# Side-chain edits in a minibinder for the Rieske domain of chlorophyllide a oxygenase

The target is the Rieske domain of chloroplastic chlorophyllide a oxygenase from *Chlamydomonas reinhardtii*.

Target sequence: WYPAEFSARLPKDTLVPFELFGEPWVMFRDEKGQPSCIRDECAHRGCPLSLGKVVEGQVMCPYHGWEFNGDGACTKMPSTPFCRNVGVAALPCAEKDGFIWV

Starting minibinder sequence: QNAAFRREVRRRFLRMLRRAAREEGVSESKIKRILEKVAKEFDKAKEVTSELFIRLFALFQELLAQ

The two are predicted to dock like this:
Amino acid sequence: WYPAEFSARLPKDTLVPFELFGEPWVMFRDEKGQPSCIRDECAHRGCPLSLGKVVEGQVMCPYHGWEFNGDGACTKMPSTPFCRNVGVAALPCAEKDGFIWV
Amino acid sequence: QNAAFRREVRRRFLRMLRRAAREEGVSESKIKRILEKVAKEFDKAKEVTSELFIRLFALFQELLAQ
Repeated sequence: WYPAEFSARLPKDTLVPFELFGEPWVMFRDEKGQPSCIRDECAHRGCPLSLGKVVEGQVMCPYHGWEFNGDGACTKMPSTPFCRNVGVAALPCAEKDGFIWV
Repeated sequence: QNAAFRREVRRRFLRMLRRAAREEGVSESKIKRILEKVAKEFDKAKEVTSELFIRLFALFQELLAQ
């Protein structure tokens, strides 16, 4: 486990980018306040999710409004009724001792 | 834990601490001295663990208070 950020610097409804070994990630809190870390690249067109916003514990991509949960699964596609077999990678994420650990 | 991994984690952790010190209004010269001491303690460690980061953060806070 390695410290990715201070707990105080990941408030609810905030997207915090995190780079590890040149790979882009973004951290946010789910609707229960638990930290989540998913790849900072929208499955649709690769738009950085960190440029979007958090809506009810979901990350909304600013390009076409696709939403992803803390497991990296797509939960909403505004132009279609279905979101299946689409997602982005997720990292294990924990909060302890004032840090967000990945 | 190879050398590239250790180097990257070291760099990222010191960057986090530098940002925190700047937010506290600490001078750049004091920040440099603090981070050099923290980096030295990181480099002495045989293994990179969560306990190491907890100890380094405690050292960082102690040095900020001086």

All structures and effects described here come from computing and comparing models of the complex, and none is measured.

## 1. Candidate p.Arg19Tyr

For the p.Arg19Tyr candidate, the predicted strength of binding shrinks. In the starting design, Arg19 on binder helix 1 forms a salt bridge with target Glu5 and lies against target Arg9, despite their like charges. Tyrosine cannot supply that salt bridge, which may explain the loss, although its own placement is too uncertain to interpret. The starting design remains the parent sequence.

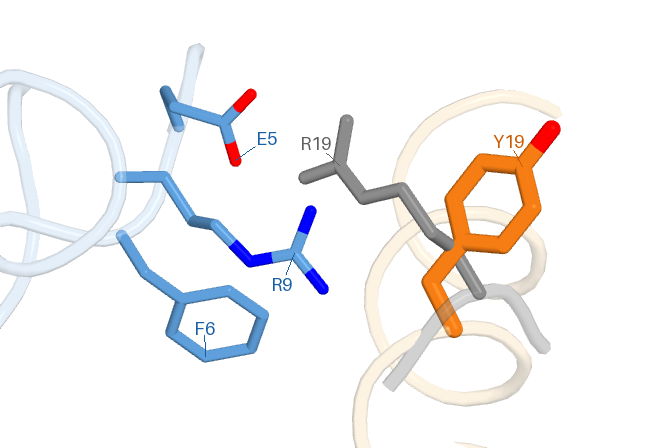
The p.Arg19Tyr edit, with the old side chain in gray, the new one in orange, and target Glu5, Phe6 and Arg9 in blue. These views use one predicted model apiece and draw its polar contacts as dashes; the text counts only contacts that most of the models share.

## 2. Candidate p.Phe5Val, p.Glu8Tyr, p.Val9Ile

For the candidate combining p.Phe5Val, p.Glu8Tyr and p.Val9Ile, we would expect binding on par with that of the parent sequence. On helix 1, Val5 and Ile9 retain the contacts with target Phe21 and Tyr2, respectively. Tyr8 keeps the hydrogen bond to the target Phe21 backbone, adds one to the Glu19 backbone and reaches Leu20. Binder Arg12 also gains hydrogen bonds to the backbone of target Pro3 and Ala4. These additions bring no evident advantage, and the edits are dropped.

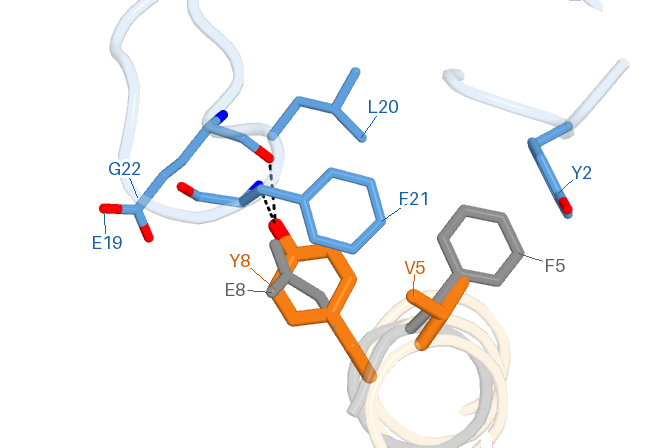
The p.Glu8Tyr and p.Phe5Val edits with target Tyr2 and Glu19 to Gly22.

## 3. Candidate p.Ala4Leu, p.Met16Ile, p.Ala20Met

The modelled affinity of the p.Ala4Leu, p.Met16Ile and p.Ala20Met candidate, set against the parent sequence, comes out behind. Beforehand, binder Ala4 grazes target Phe21, binder Ala20 rests on target Phe6, and binder Met16 fits among target Ala4, Glu5, Phe6 and Phe99. Branched isoleucine may suit that site less than flexible methionine, but the new side chains cannot be placed reliably and no edit is isolated. All three are discarded.

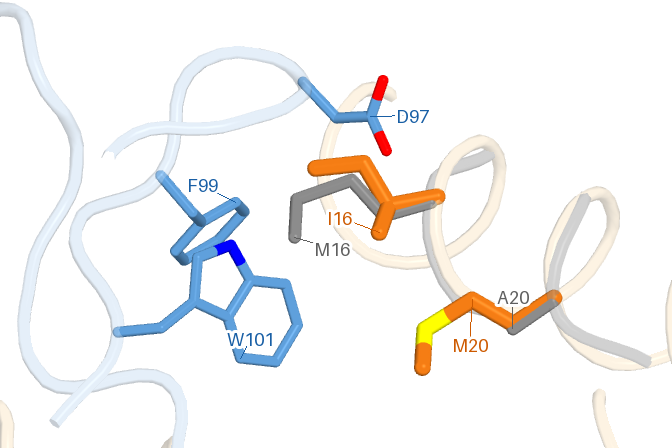
The p.Met16Ile and p.Ala20Met edits, with the old binder overlaid on the new pose, and target Asp97, Phe99 and Trp101.

## 4. Candidate p.Ala20Gln, p.Val48Ala

With p.Ala20Gln and p.Val48Ala, predicted binding holds steady. The longer, polar Gln20 exchanges alanine's packing against target Phe6 for glancing contact with Phe6 and Arg9. In the binder loop before helix 3, Val48 has no consistent partner, and Ala48 only brushes target Trp1. Both positions seem peripheral in this background, and the parent sequence is retained.

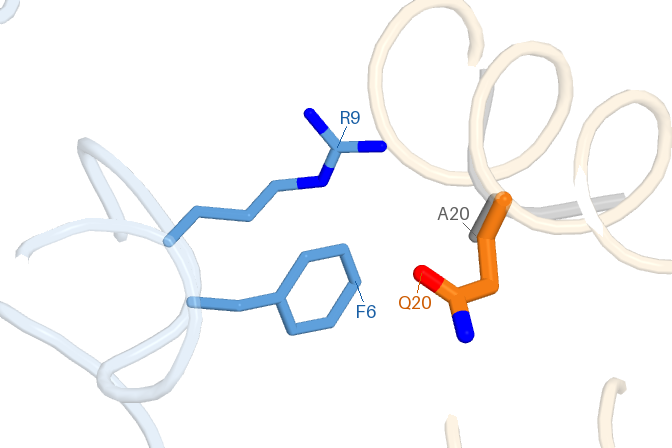
The p.Ala20Gln edit with target Phe6 and Arg9.

## 5. Candidate p.Glu8Asp, p.Arg12His

The p.Glu8Asp and p.Arg12His candidate is predicted to bind the target better. On helix 1, Arg12 hydrogen-bonds to the backbone of target Glu19, whereas His12 bonds to the backbone of target Ala4 and nestles against Ala4, Phe18 and Leu20. The shorter Asp8 loses glutamate's hydrogen bond to the target Phe21 backbone and only skims that region. A compact ring that combines hydrogen bonding with nonpolar packing is a plausible source of the gain, although the edits are not separated. Both enter the parent sequence.

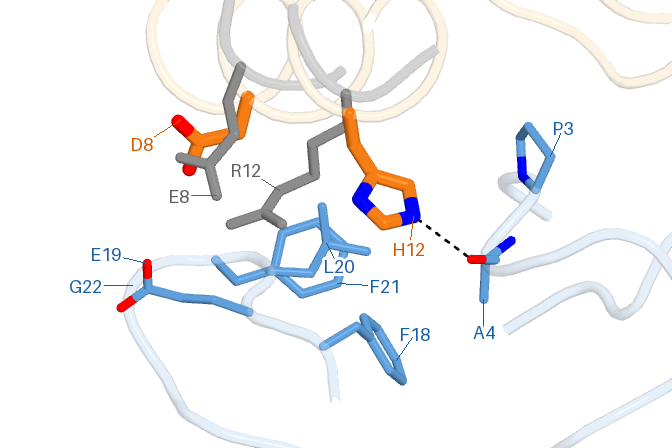
The p.Arg12His and p.Glu8Asp edits with target Pro3, Ala4 and Phe18 to Gly22.

## 6. Candidate p.Ser50Pro

With p.Ser50Pro in place, the models suggest that the binder plausibly holds the target just as well. Serine and proline both lie against target Trp101. Position 50 sits near the start of helix 3, where proline is generally easier to accommodate than in mid-helix. The parent sequence is unchanged.

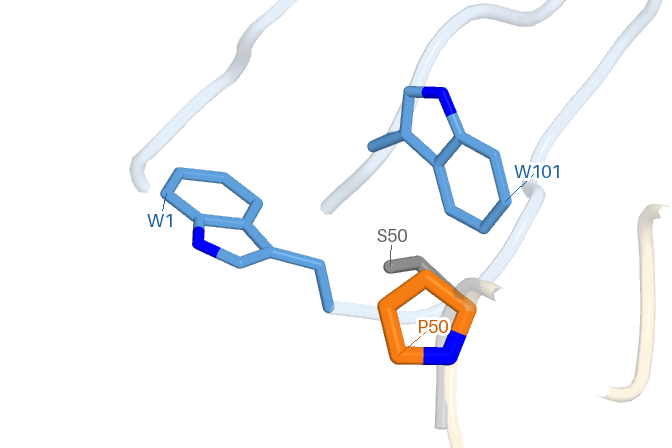
The p.Ser50Pro edit with target Trp1 and Trp101.

## 7. Candidate p.Gln1Pro, p.Arg6Met, p.Phe57Tyr

For the p.Gln1Pro, p.Arg6Met and p.Phe57Tyr candidate, the computed strength of binding grows. On helix 1, Arg6 has no lasting target contact, but Met6 settles against target Tyr2. Binder residue 1 only grazes that tyrosine in either form, and Tyr57 on helix 3 preserves the packing against target Phe6 and Phe99. Methionine pairs well with aromatic rings, so its new contact may contribute, but the credit belongs to the set. All three are carried forward.

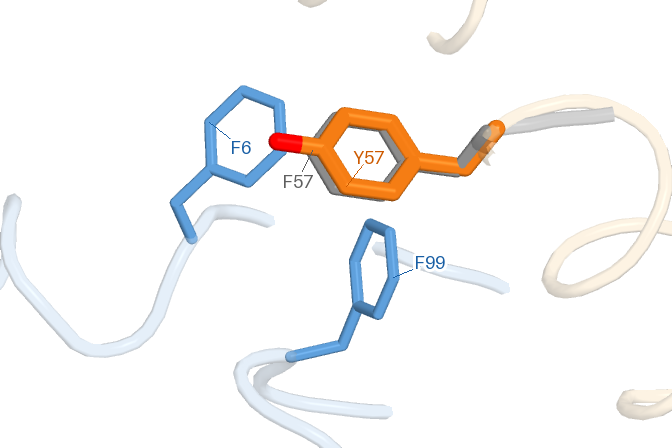
The p.Phe57Tyr edit with target Phe6 and Phe99.

## 8. Candidate p.Phe5Tyr

For the p.Phe5Tyr candidate, we would expect weaker binding than for the parent sequence. Either ring contacts target Tyr2 and Phe21, and tyrosine adds a hydrogen bond to the target Trp1 backbone. However, binder Asp8 loses the hydrogen bonds it makes in the current parent sequence to the backbone of target Phe21 and Gly22, while gaining one to Tyr2. Binder His12 also loses its packing against target Ala4. The hydroxyl may thus shift helix 1 at a cost that the new contacts do not repay. Phe5 stays.

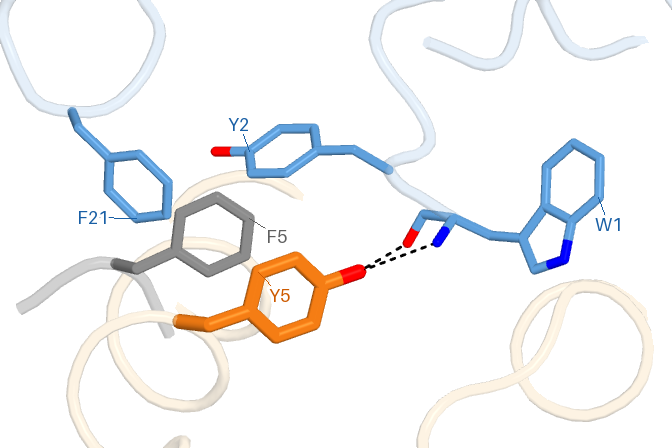
The p.Phe5Tyr edit with target Trp1, Tyr2 and Phe21.

## 9. Candidate p.Ala20Gln, p.Val48Ala

Set against the current parent sequence, the predicted affinity of the p.Ala20Gln and p.Val48Ala candidate falls behind. Binder Val48 now leans on target Tyr2, which the smaller alanine scarcely reaches. Binder Phe5 and Phe53 also lose that tyrosine, although Pro1 gains it and Gln20 makes fuller contact with target Phe6. Disturbed packing around Tyr2 may explain why a pair that is neutral in candidate 4 is costly here. Neither edit is kept.

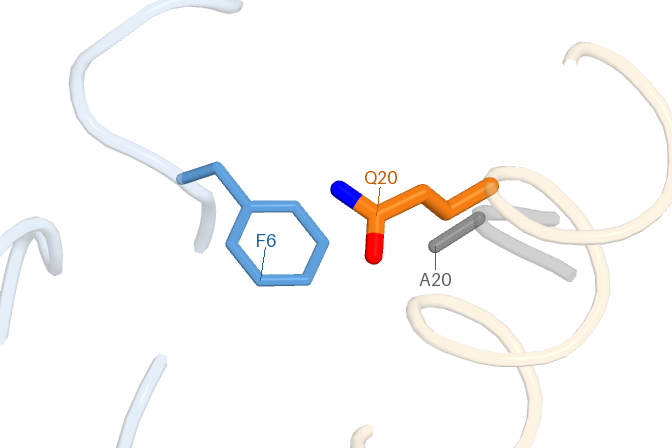
The p.Ala20Gln edit with target Phe6.

## 10. Candidate p.Arg19Asp, p.Phe53Trp

With p.Arg19Asp and p.Phe53Trp, modelled binding weakens. Asp19 gives up the salt bridge to target Glu5, although binder Arg15 forms one instead. On helix 3, Trp53 meets target Tyr2, Pro3 and Trp101 as phenylalanine does, while binder Phe13 loses contact with target Phe99. The charge reversal, the bulkier ring or both could be responsible, and the parent sequence stands.

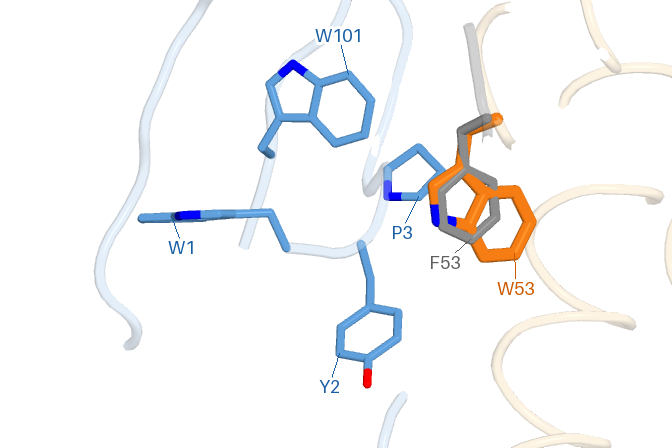
The p.Phe53Trp edit with target Trp1, Tyr2, Pro3 and Trp101.

## 11. Candidate p.Ala20Gln, p.Val48Ala, p.Ile54Val

The p.Ala20Gln, p.Val48Ala and p.Ile54Val candidate is expected to bind about as well as the parent sequence. Gln20 again meets target Phe6, and Ala48 withdraws from target Tyr2. On helix 3, Val54 keeps isoleucine's contacts with target Asp97 and Trp101. As the only difference from candidate 9, valine appears to offset the other edits, perhaps because binder Phe5 and Phe53 now retain Tyr2. The combination is not adopted.

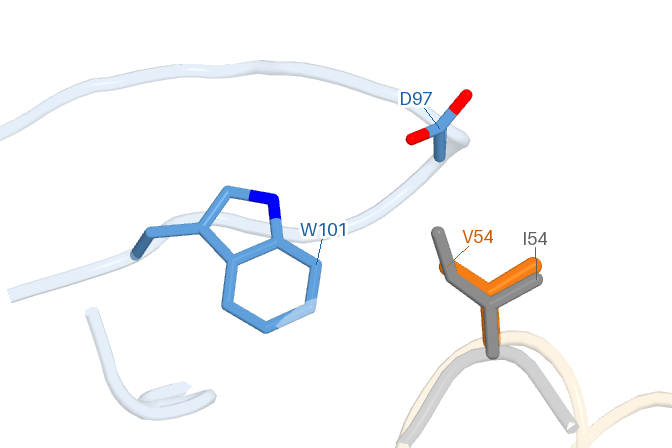
The p.Ile54Val edit with target Asp97 and Trp101.

## 12. Candidate p.Phe5Trp, p.Val48Ile

With p.Phe5Trp and p.Val48Ile in place, the binder plausibly binds the target worse, according to the prediction. Trp5 keeps phenylalanine's contact with target Phe21 but loses Tyr2, which binder residue 48 touches as either valine or isoleucine. Enlarging two side chains beside the same ring may crowd it, though their effects cannot be separated. Both edits are dropped.

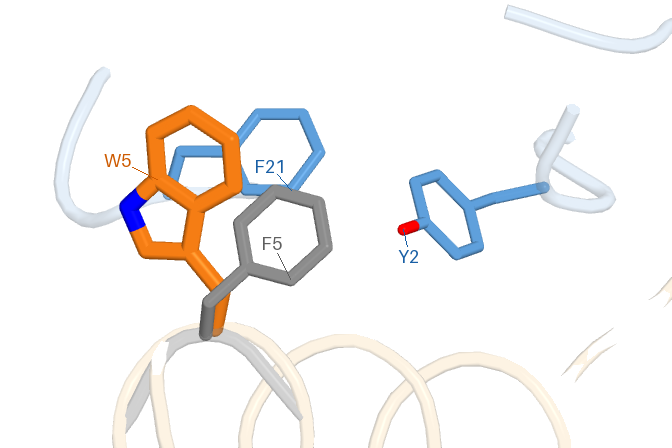
The p.Phe5Trp edit with target Tyr2 and Phe21.

## 13. Candidate p.Arg19Glu

For the p.Arg19Glu candidate, the predicted strength of binding declines. Glutamate loses the salt bridge to target Glu5 and the packing against target Arg9, and finds no stable partner despite the latter's positive charge. Farther away, binder Phe53 loses target Tyr2, and binder Ile54 loses target Trp101. Together with the tyrosine and aspartate results, this suggests that pairing with Glu5 matters more than avoiding repulsion from Arg9. Binder Arg19 is retained.

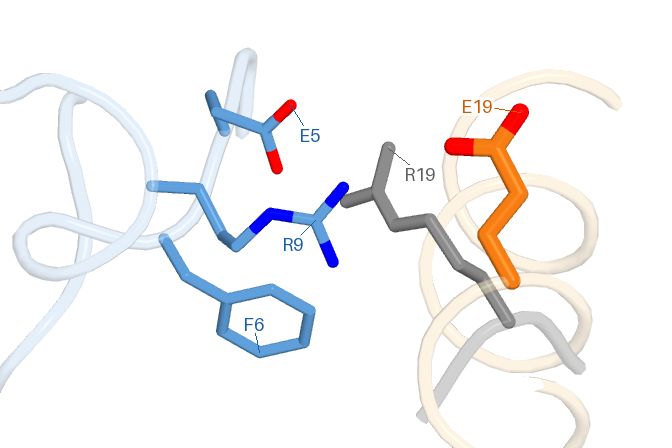
The p.Arg19Glu edit with target Glu5, Phe6 and Arg9.

## 14. Candidate p.Asn2Ser, p.Lys32Arg, p.Ile54Val

For the p.Asn2Ser, p.Lys32Arg and p.Ile54Val candidate, we would expect slightly stronger binding than for the parent sequence. Binder position 2, in a loop, and position 32, on helix 2, make no sustained target contact before or after. Val54 still meets target Asp97 and Trp101. A benefit from valine would agree with candidate 11, but the contacts do not explain the small gain. All three edits are carried forward.

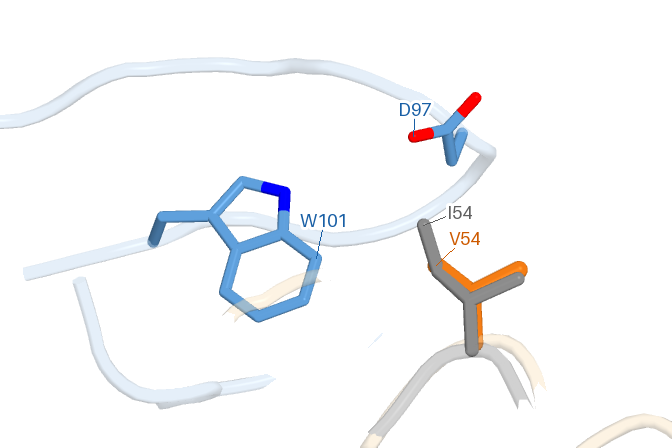
The p.Ile54Val edit with target Asp97 and Trp101.

## 15. Candidate p.Ser50Pro

The computed affinity of the p.Ser50Pro candidate, set against the updated parent sequence, comes out slightly ahead. Both residues again rest against target Trp101. Proline may stiffen the start of helix 3 or offer the indole a less polar surface, but its neutrality in candidate 6 implies that any benefit is small and depends on context. The edit is kept.

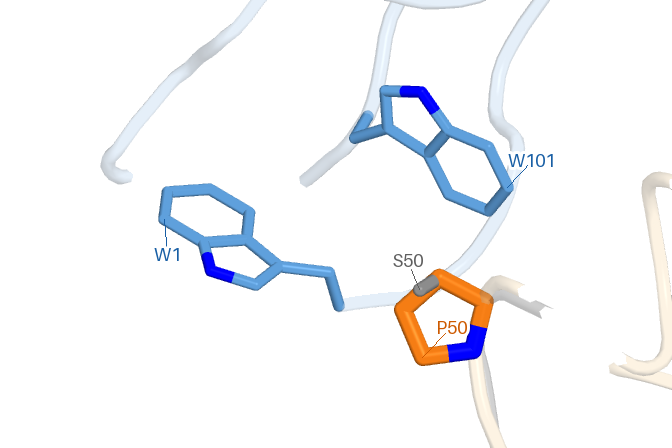
The p.Ser50Pro edit with target Trp1 and Trp101.

## The resulting design and the target's preferences

Candidate 15 is the best design overall, carrying p.Gln1Pro, p.Asn2Ser, p.Arg6Met, p.Glu8Asp, p.Arg12His, p.Lys32Arg, p.Ser50Pro, p.Ile54Val and p.Phe57Tyr. It is predicted to bind far better than the starting design, with moderate confidence in the modelled interface.

Final sequence: PSAAFMRDVRRHFLRMLRRAAREEGVSESKIRRILEKVAKEFDKAKEVTPELFVRLYALFQELLAQ

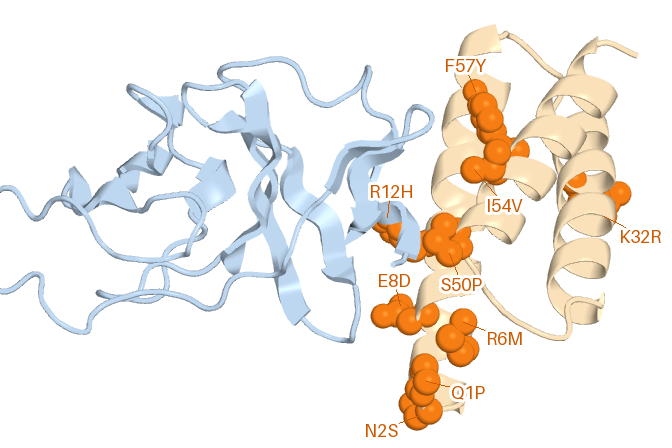
The final complex, with the target in pale blue, the binder in pale orange, and side chains that differ from the start as orange spheres.

The predictions favor a binder that covers the target's aromatic residues with nonpolar side chains of suitable size. Binder Phe5, Met6, Val9, Val48 and Phe53 gather around target Tyr2. Binder Phe13, Met16, Ala20 and Tyr57 cover the patch formed by target Pro3, Phe6 and Phe99. On helix 3, compact Pro50 and Val54 are mildly favored, meeting target Trp101 and Asp97, respectively, in the final model.

The favored polar residues lie along helix 1. Asp8 and His12, introduced together, hydrogen-bond to the target backbone, the former at Phe21 and Gly22 and the latter at Ala4. Position 19 calls for a positive side chain, with arginine pairing with target Glu5, while the unedited binder Glu23 pairs with target Arg9.

The predictions disfavor an acid or tyrosine at binder position 19, and tyrosine at position 5. Evidence from combined edits also counsels caution over tryptophan at positions 5 and 53, replacing Met16, and shrinking Val48 once it engages the target. An added hydrogen bond or a larger ring offers no assured gain, particularly where it displaces existing contacts.